# Substitutions in a minibinder against mitochondrial NADPH:adrenodoxin oxidoreductase

The target is a Rhabditida protein, or possibly one domain of it, identified by orthology as mitochondrial NADPH:adrenodoxin oxidoreductase.

Target sequence: MFELNSERLSLYCNVCLGRDVTYDELCKDYDAVVLAYGARRQKRLQIPNIQSKNVFSGGDFVSWYNAVPNMKAPNLDSNRAVIIGVGNVALDCCRILLSANSDRIIKSDMPTDILEHLSKSRINHVTIIGRRGPL

Starting binder: NEEEELSDEEFDEETLEFLKDLFKWLKEELEEAEEEEEESPFAAMLKGNRFPMPLYYSSGRKGTVVFDPKDQTLYLYSENGELILRMSN

Structure prediction before any mutation:
């Protein structure tokens, strides 16, 4: 038995979306849902109302904290976020969510409104879901 | 010194690639944390303690991914505590 000091990150492997878990179930169980398969794969997911709540593409989340105009801020006033994908964008999103209150982020060149939003984050757990192929 | 497979467990290549990317990211975060003037809570966690991350398979199997900053090594343990995978420099 090994000692566990923190449970801030959980990994799910070989998940078949639509069979093992549905998109609706993820939106019910998590307060922020990040789709991080890259732009080409996200077009094929065809998820309706992707902008209706805290459902963001990983690219949109990256664009938001890089202050691209007219990007919707995610609701970070909750505990659990899930990231669907395992690429560079997924890890970038994971880093920001887990480090939102770090001195590195606070002292960064991010605009003050972005930093203020991140500082109010209550996200304390990130789940990363690695997909198994198409259905 | 990139990885050692100590037991036969079923991985797809995408999952293994993710674990390699995660390992690289955690090493980079540890190096950056050592350069910080004021230590963030995340940096303190990486520098002082093993960093466990529960791993769940769709089959219902469970494991734990552990990053150990002392030897900069990533370990994967089965639900029963058996070492499945070890990645080191």

All structures here are modelled, and every binding outcome is predicted from them rather than measured.

## L22A, S58A and Y77E

Together, L22A, S58A and Y77E are predicted to bind worse than the starting design. Originally, binder L22 in the first helix grazes target L9, L11 and L91, loop residue S58 hydrogen-bonds to the backbone of target C13 and N14, and Y77 in the third strand has no stable contact. The variant cannot be placed reliably, so its contacts explain nothing, and the substitutions are dropped.

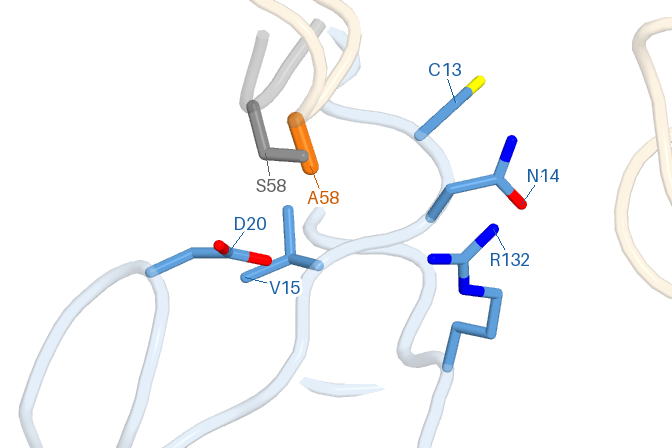
S58A near target C13, N14 and D20, with the old side chain gray, the new one orange and target residues blue. These views use one predicted model apiece and draw its polar contacts as dashes; the discussion ignores those that don't recur across predictions.

## M53I

M53I leaves predicted affinity about level. In the binder's first strand, methionine touches target L9, while isoleucine also reaches S10 and L11. However, the pose shifts and binder V65 loses target L11, which may offset the gain. Methionine stays.

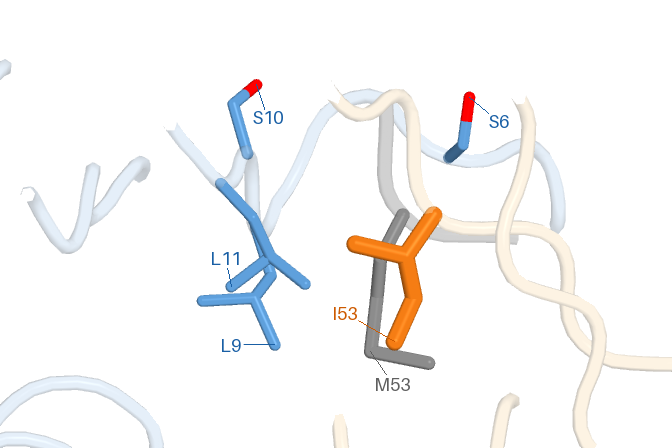
M53I beside target L9, S10 and L11.

## W25F and E38D

The pair W25F and E38D outperforms the starting design in silico and becomes the current lead. On the first helix, phenylalanine meets target L91, C94 and R95 just as tryptophan did, so a smaller ring appears sufficient. In the following loop, D38 gives up glutamate's salt bridge to target K107, but touches S102 and hydrogen-bonds to the D103 backbone, still near that residue's negative charge. Neither substitution can be credited alone.

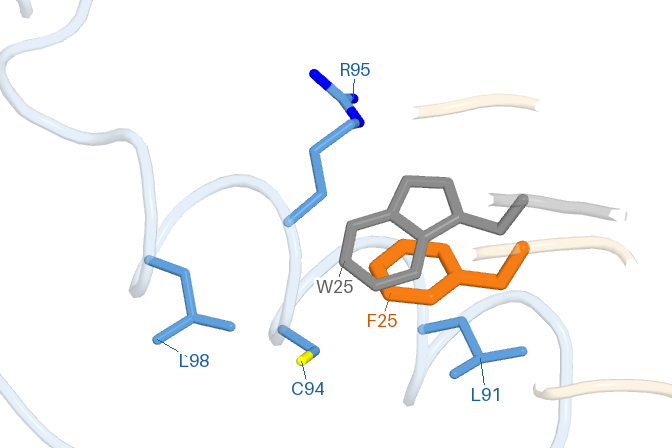
W25F beside target L91, C94, R95 and L98.

## L22I

Predicted affinity rises sharply with L22I, which is carried forward. Both side chains rest against target L11 from the first helix. Elsewhere, binder F18 gains target G130 and binder P41 gains target R8, while binder D38 loses both its hydrogen bond and its unfavorable charge pairing with target D103. The β-branched residue may seat the helix better, although the contacts hardly explain so large an effect.

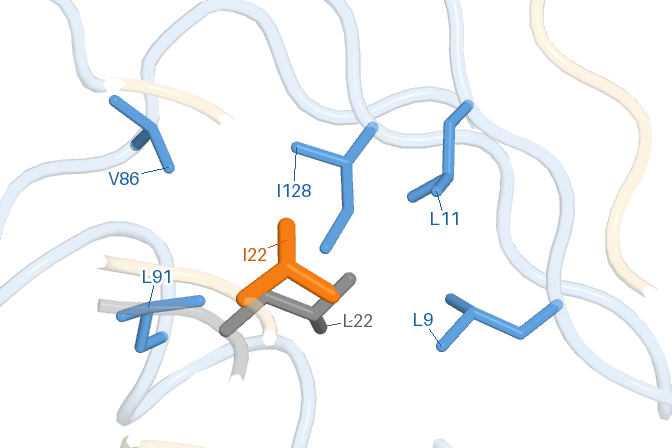
L22I among target L9, L11, V86, L91 and I128.

## D12H and P54Y

D12H with P54Y is expected to hurt, and the current lead stands. Histidine loses the hydrogen bond from binder loop residue D12 to target N14. In the first strand, P54 touches target S10 and pairs with the L11 backbone, whereas tyrosine engages N5 instead. Binder Y56 also loses its backbone bond to target L11, suggesting that the strand pairing loosens.

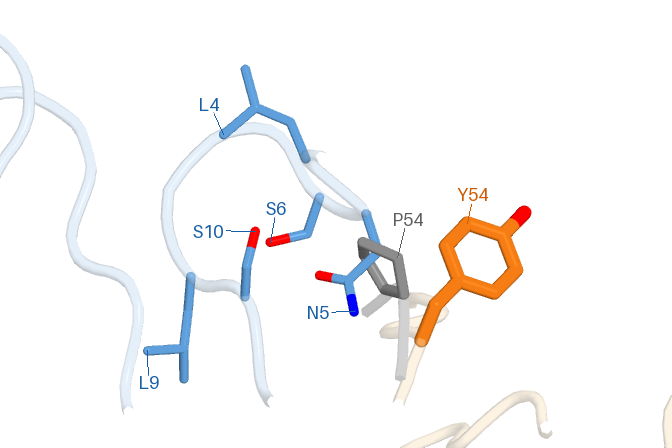
P54Y near target N5, S6, L9 and S10.

## F42L, L55M and V65I

Combining F42L, L55M and V65I gives a design predicted to bind far more weakly, and it is discarded. In the second helix, F42 lies against target R8 and L98, while leucine only brushes L9 and L91. Binder strand positions 55 and 65 both leave target L11, methionine now meeting C13 and N14, and isoleucine C13. The pose shifts and binder I22 loses that leucine too, so disrupted hydrophobic packing is a plausible cause.

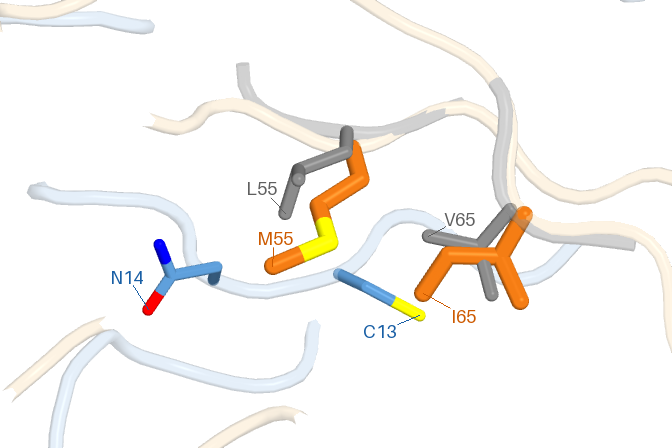
L55M and V65I near target C13 and N14, with the old binder laid onto the new pose.

## R50L

R50L is predicted to bind better and enters the current lead. The loop arginine touches target F2, whereas leucine finds no lasting partner, so the benefit is probably indirect. In the shifted pose, binder P41 meets target S99 and R104, and the backbone of binder F42 hydrogen-bonds to S99. These contacts may outweigh losses that include the salt bridge from binder E29 to target R104.

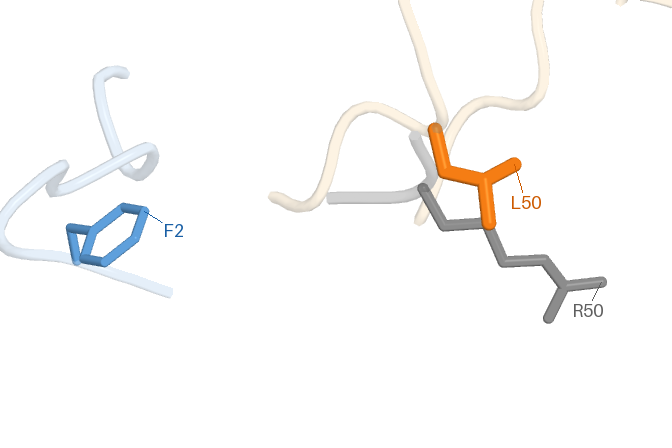
R50L near target F2.

## P41L

P41L underperforms in silico and is not kept. Proline, at the start of the second helix, sits against target S99, S102 and R104, but leucine merely skims R8. Binder E29 regains its salt bridge, yet binder F42 loses its bond to target S99 and binder F51 leaves target L9. Proline's rigid ring may help position this helix.

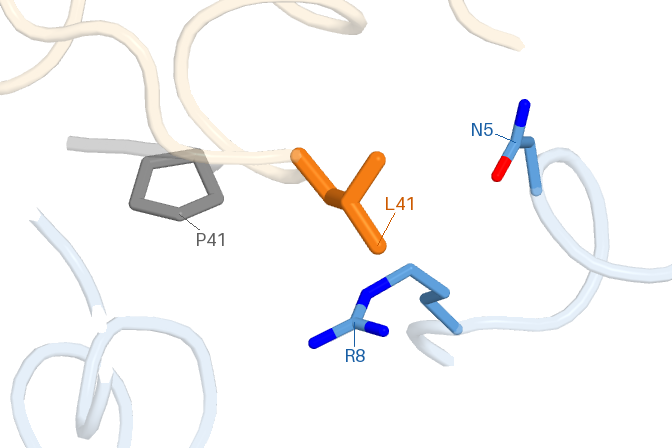
P41L near target N5 and R8, with the old binder laid onto the new pose.

## M45E, Y57Q and S58A

With M45E, Y57Q and S58A, the binder is predicted to bind more tightly, and all three are retained. Glutamate in the second helix preserves methionine's contact with target R8 and adds a salt bridge. In the loop after the first strand, glutamine touches target C13 as tyrosine did, while alanine trades serine's hydrogen bond to the N14 backbone for contact with D20. Binder E29 again pairs with target R104, although binder P41 and F42 leave target S99.

Charge complementarity is a plausible contributor, but no substitution is isolated. S58A also appeared in the first step, so its effect evidently cannot be read from either combination.

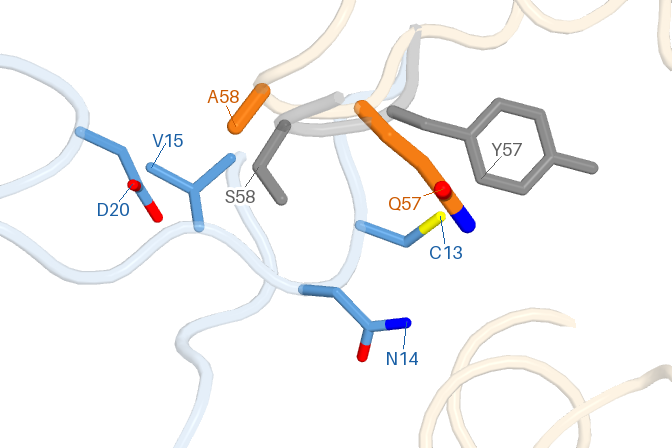
S58A and Y57Q beside target C13, N14 and D20.

## L55F and E82K

L55F with E82K makes no appreciable difference to predicted binding, and neither is adopted. Phenylalanine covers target L11 and C13 from the first strand, as leucine does, and loop position 82 has no steady contact with either charge. Binder A58 gains a backbone bond to target C13, while binder F18 loses target Y12.

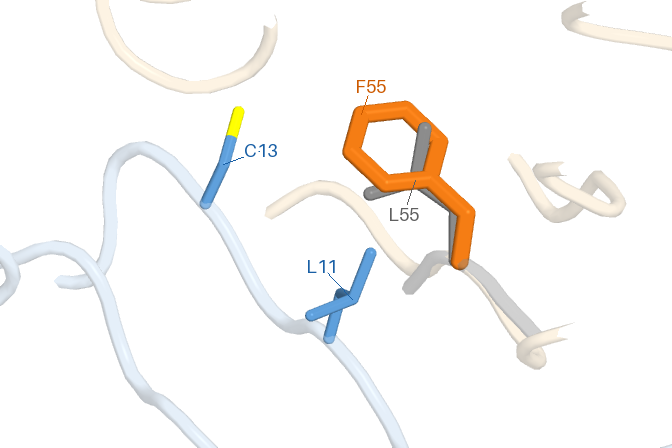
L55F beside target L11 and C13.

## F51R and Y56F

Predicted affinity falls steeply with F51R and Y56F, both in the first strand, and both are rejected. F51 lies against target R8 and L9, whereas arginine moves to N5 and S6, perhaps repelled by R8. F56 still touches target Y12 but lacks Y56's backbone bonds to L11 and C13. Those bonds do not involve the tyrosine hydroxyl, so their loss suggests a displaced strand, which either substitution could cause.

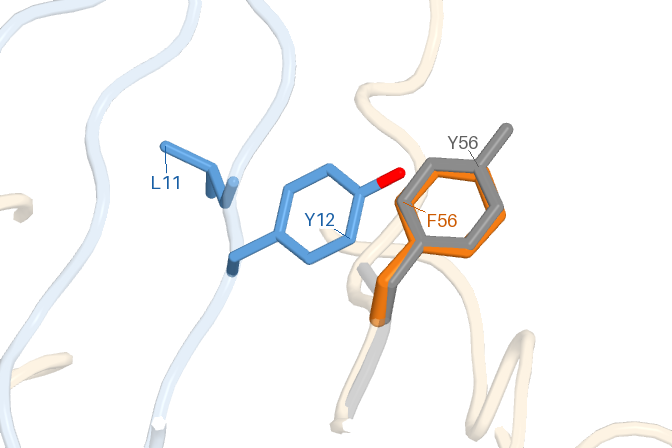
Y56F beside target L11 and Y12.

## S40G

S40G performs much like the current lead in silico. Removing this loop side chain leaves only a glancing contact with target S102. Binder D38 gains a hydrogen bond to that serine and a contact with target R104, possibly compensating. S40 remains.

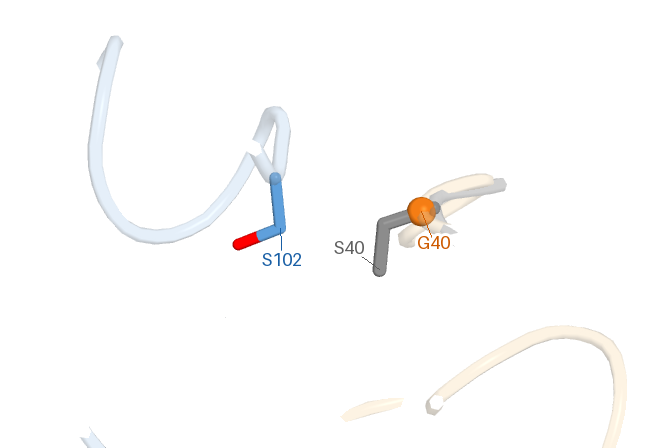
S40G near target S102.

## L55F and S78N

The combination of L55F and S78N is expected neither to help nor to hurt, and is set aside. Phenylalanine again preserves leucine's contacts with target L11 and C13, with the same gain at binder A58 and loss at binder F18. Loop position 78 forms no stable contact before or after.

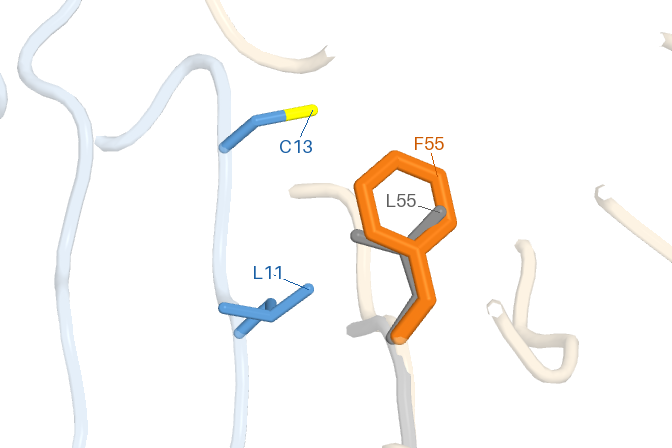
L55F against target L11 and C13.

## S40G and L55F

Pairing S40G with L55F leaves predicted affinity essentially unchanged, so the current lead holds. Glycine again loosens the contact with target S102, and phenylalanine keeps target L11 and C13. New hydrogen bonds from binder D38 and A58 may balance contacts lost by binder F18 and Q57.

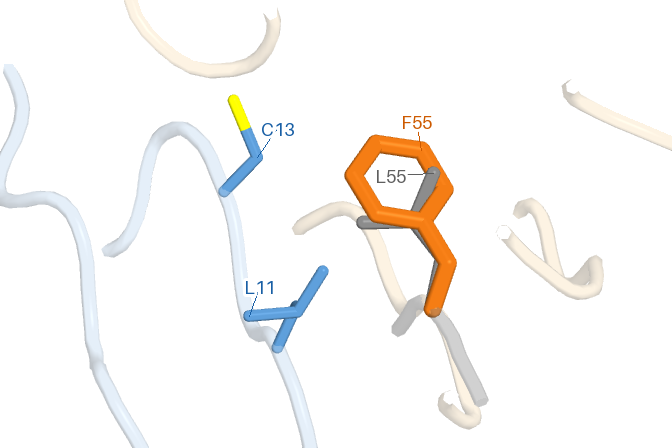
L55F next to target L11 and C13.

## E36T

E36T is predicted to bind about equally well and is not taken up. Near the end of the first helix, both residues touch target R104. Glutamate forms no salt bridge there in the current lead, which may explain why its charge is dispensable.

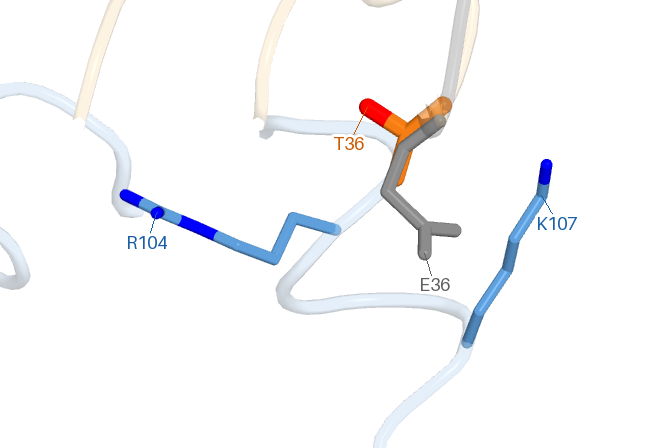
E36T near target R104 and K107.

## S78N

On its own, S78N is neutral in silico, and serine stays. Neither polar residue engages the target steadily from this loop, consistent with the unchanged prediction.

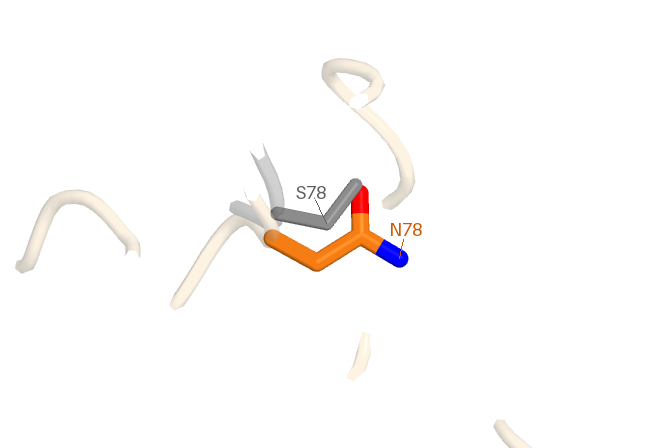
S78N, with no target residue close enough to be drawn.

## The final design and the target's preferences

The best design carries L22I, W25F, E38D, M45E, R50L, Y57Q and S58A. It has a confidently modelled interface and is predicted to bind far better than the starting design.

Final binder: NEEEELSDEEFDEETLEFLKDIFKFLKEELEEAEEEEDESPFAAELKGNLFPMPLYQASGRKGTVVFDPKDQTLYLYSENGELILRMSN

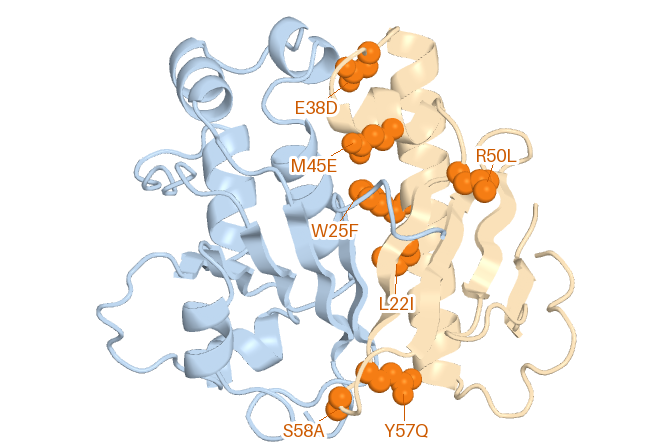
The final complex, with the target pale blue, the binder pale orange and side chains that differ from the start as orange spheres.

The predictions favor hydrophobic cover around target L9, L11 and C13, supplied by binder F18, I22, F51, M53, L55 and V65, with F25 against target L91, C94 and R95. Isoleucine is strongly preferred to leucine at position 22, while position 53 tolerates isoleucine and position 55 phenylalanine. Alongside this packing, binder P54 and Y56 pair with the backbone of target L11 and C13.

The favored design also matches target arginines with acids: binder E29 with R95 and R104, and binder E45 with R8. In the models, position 41 prefers proline to leucine and position 50 leucine to arginine, whereas positions 36, 40, 78 and 82 tolerate the substitutions tried.

The predictions argue against changes that disturb the strand pairing or uncover target L11. Replacing binder F42 or F51, which lie against target R8, also looks risky, although each was changed only in combination with other substitutions.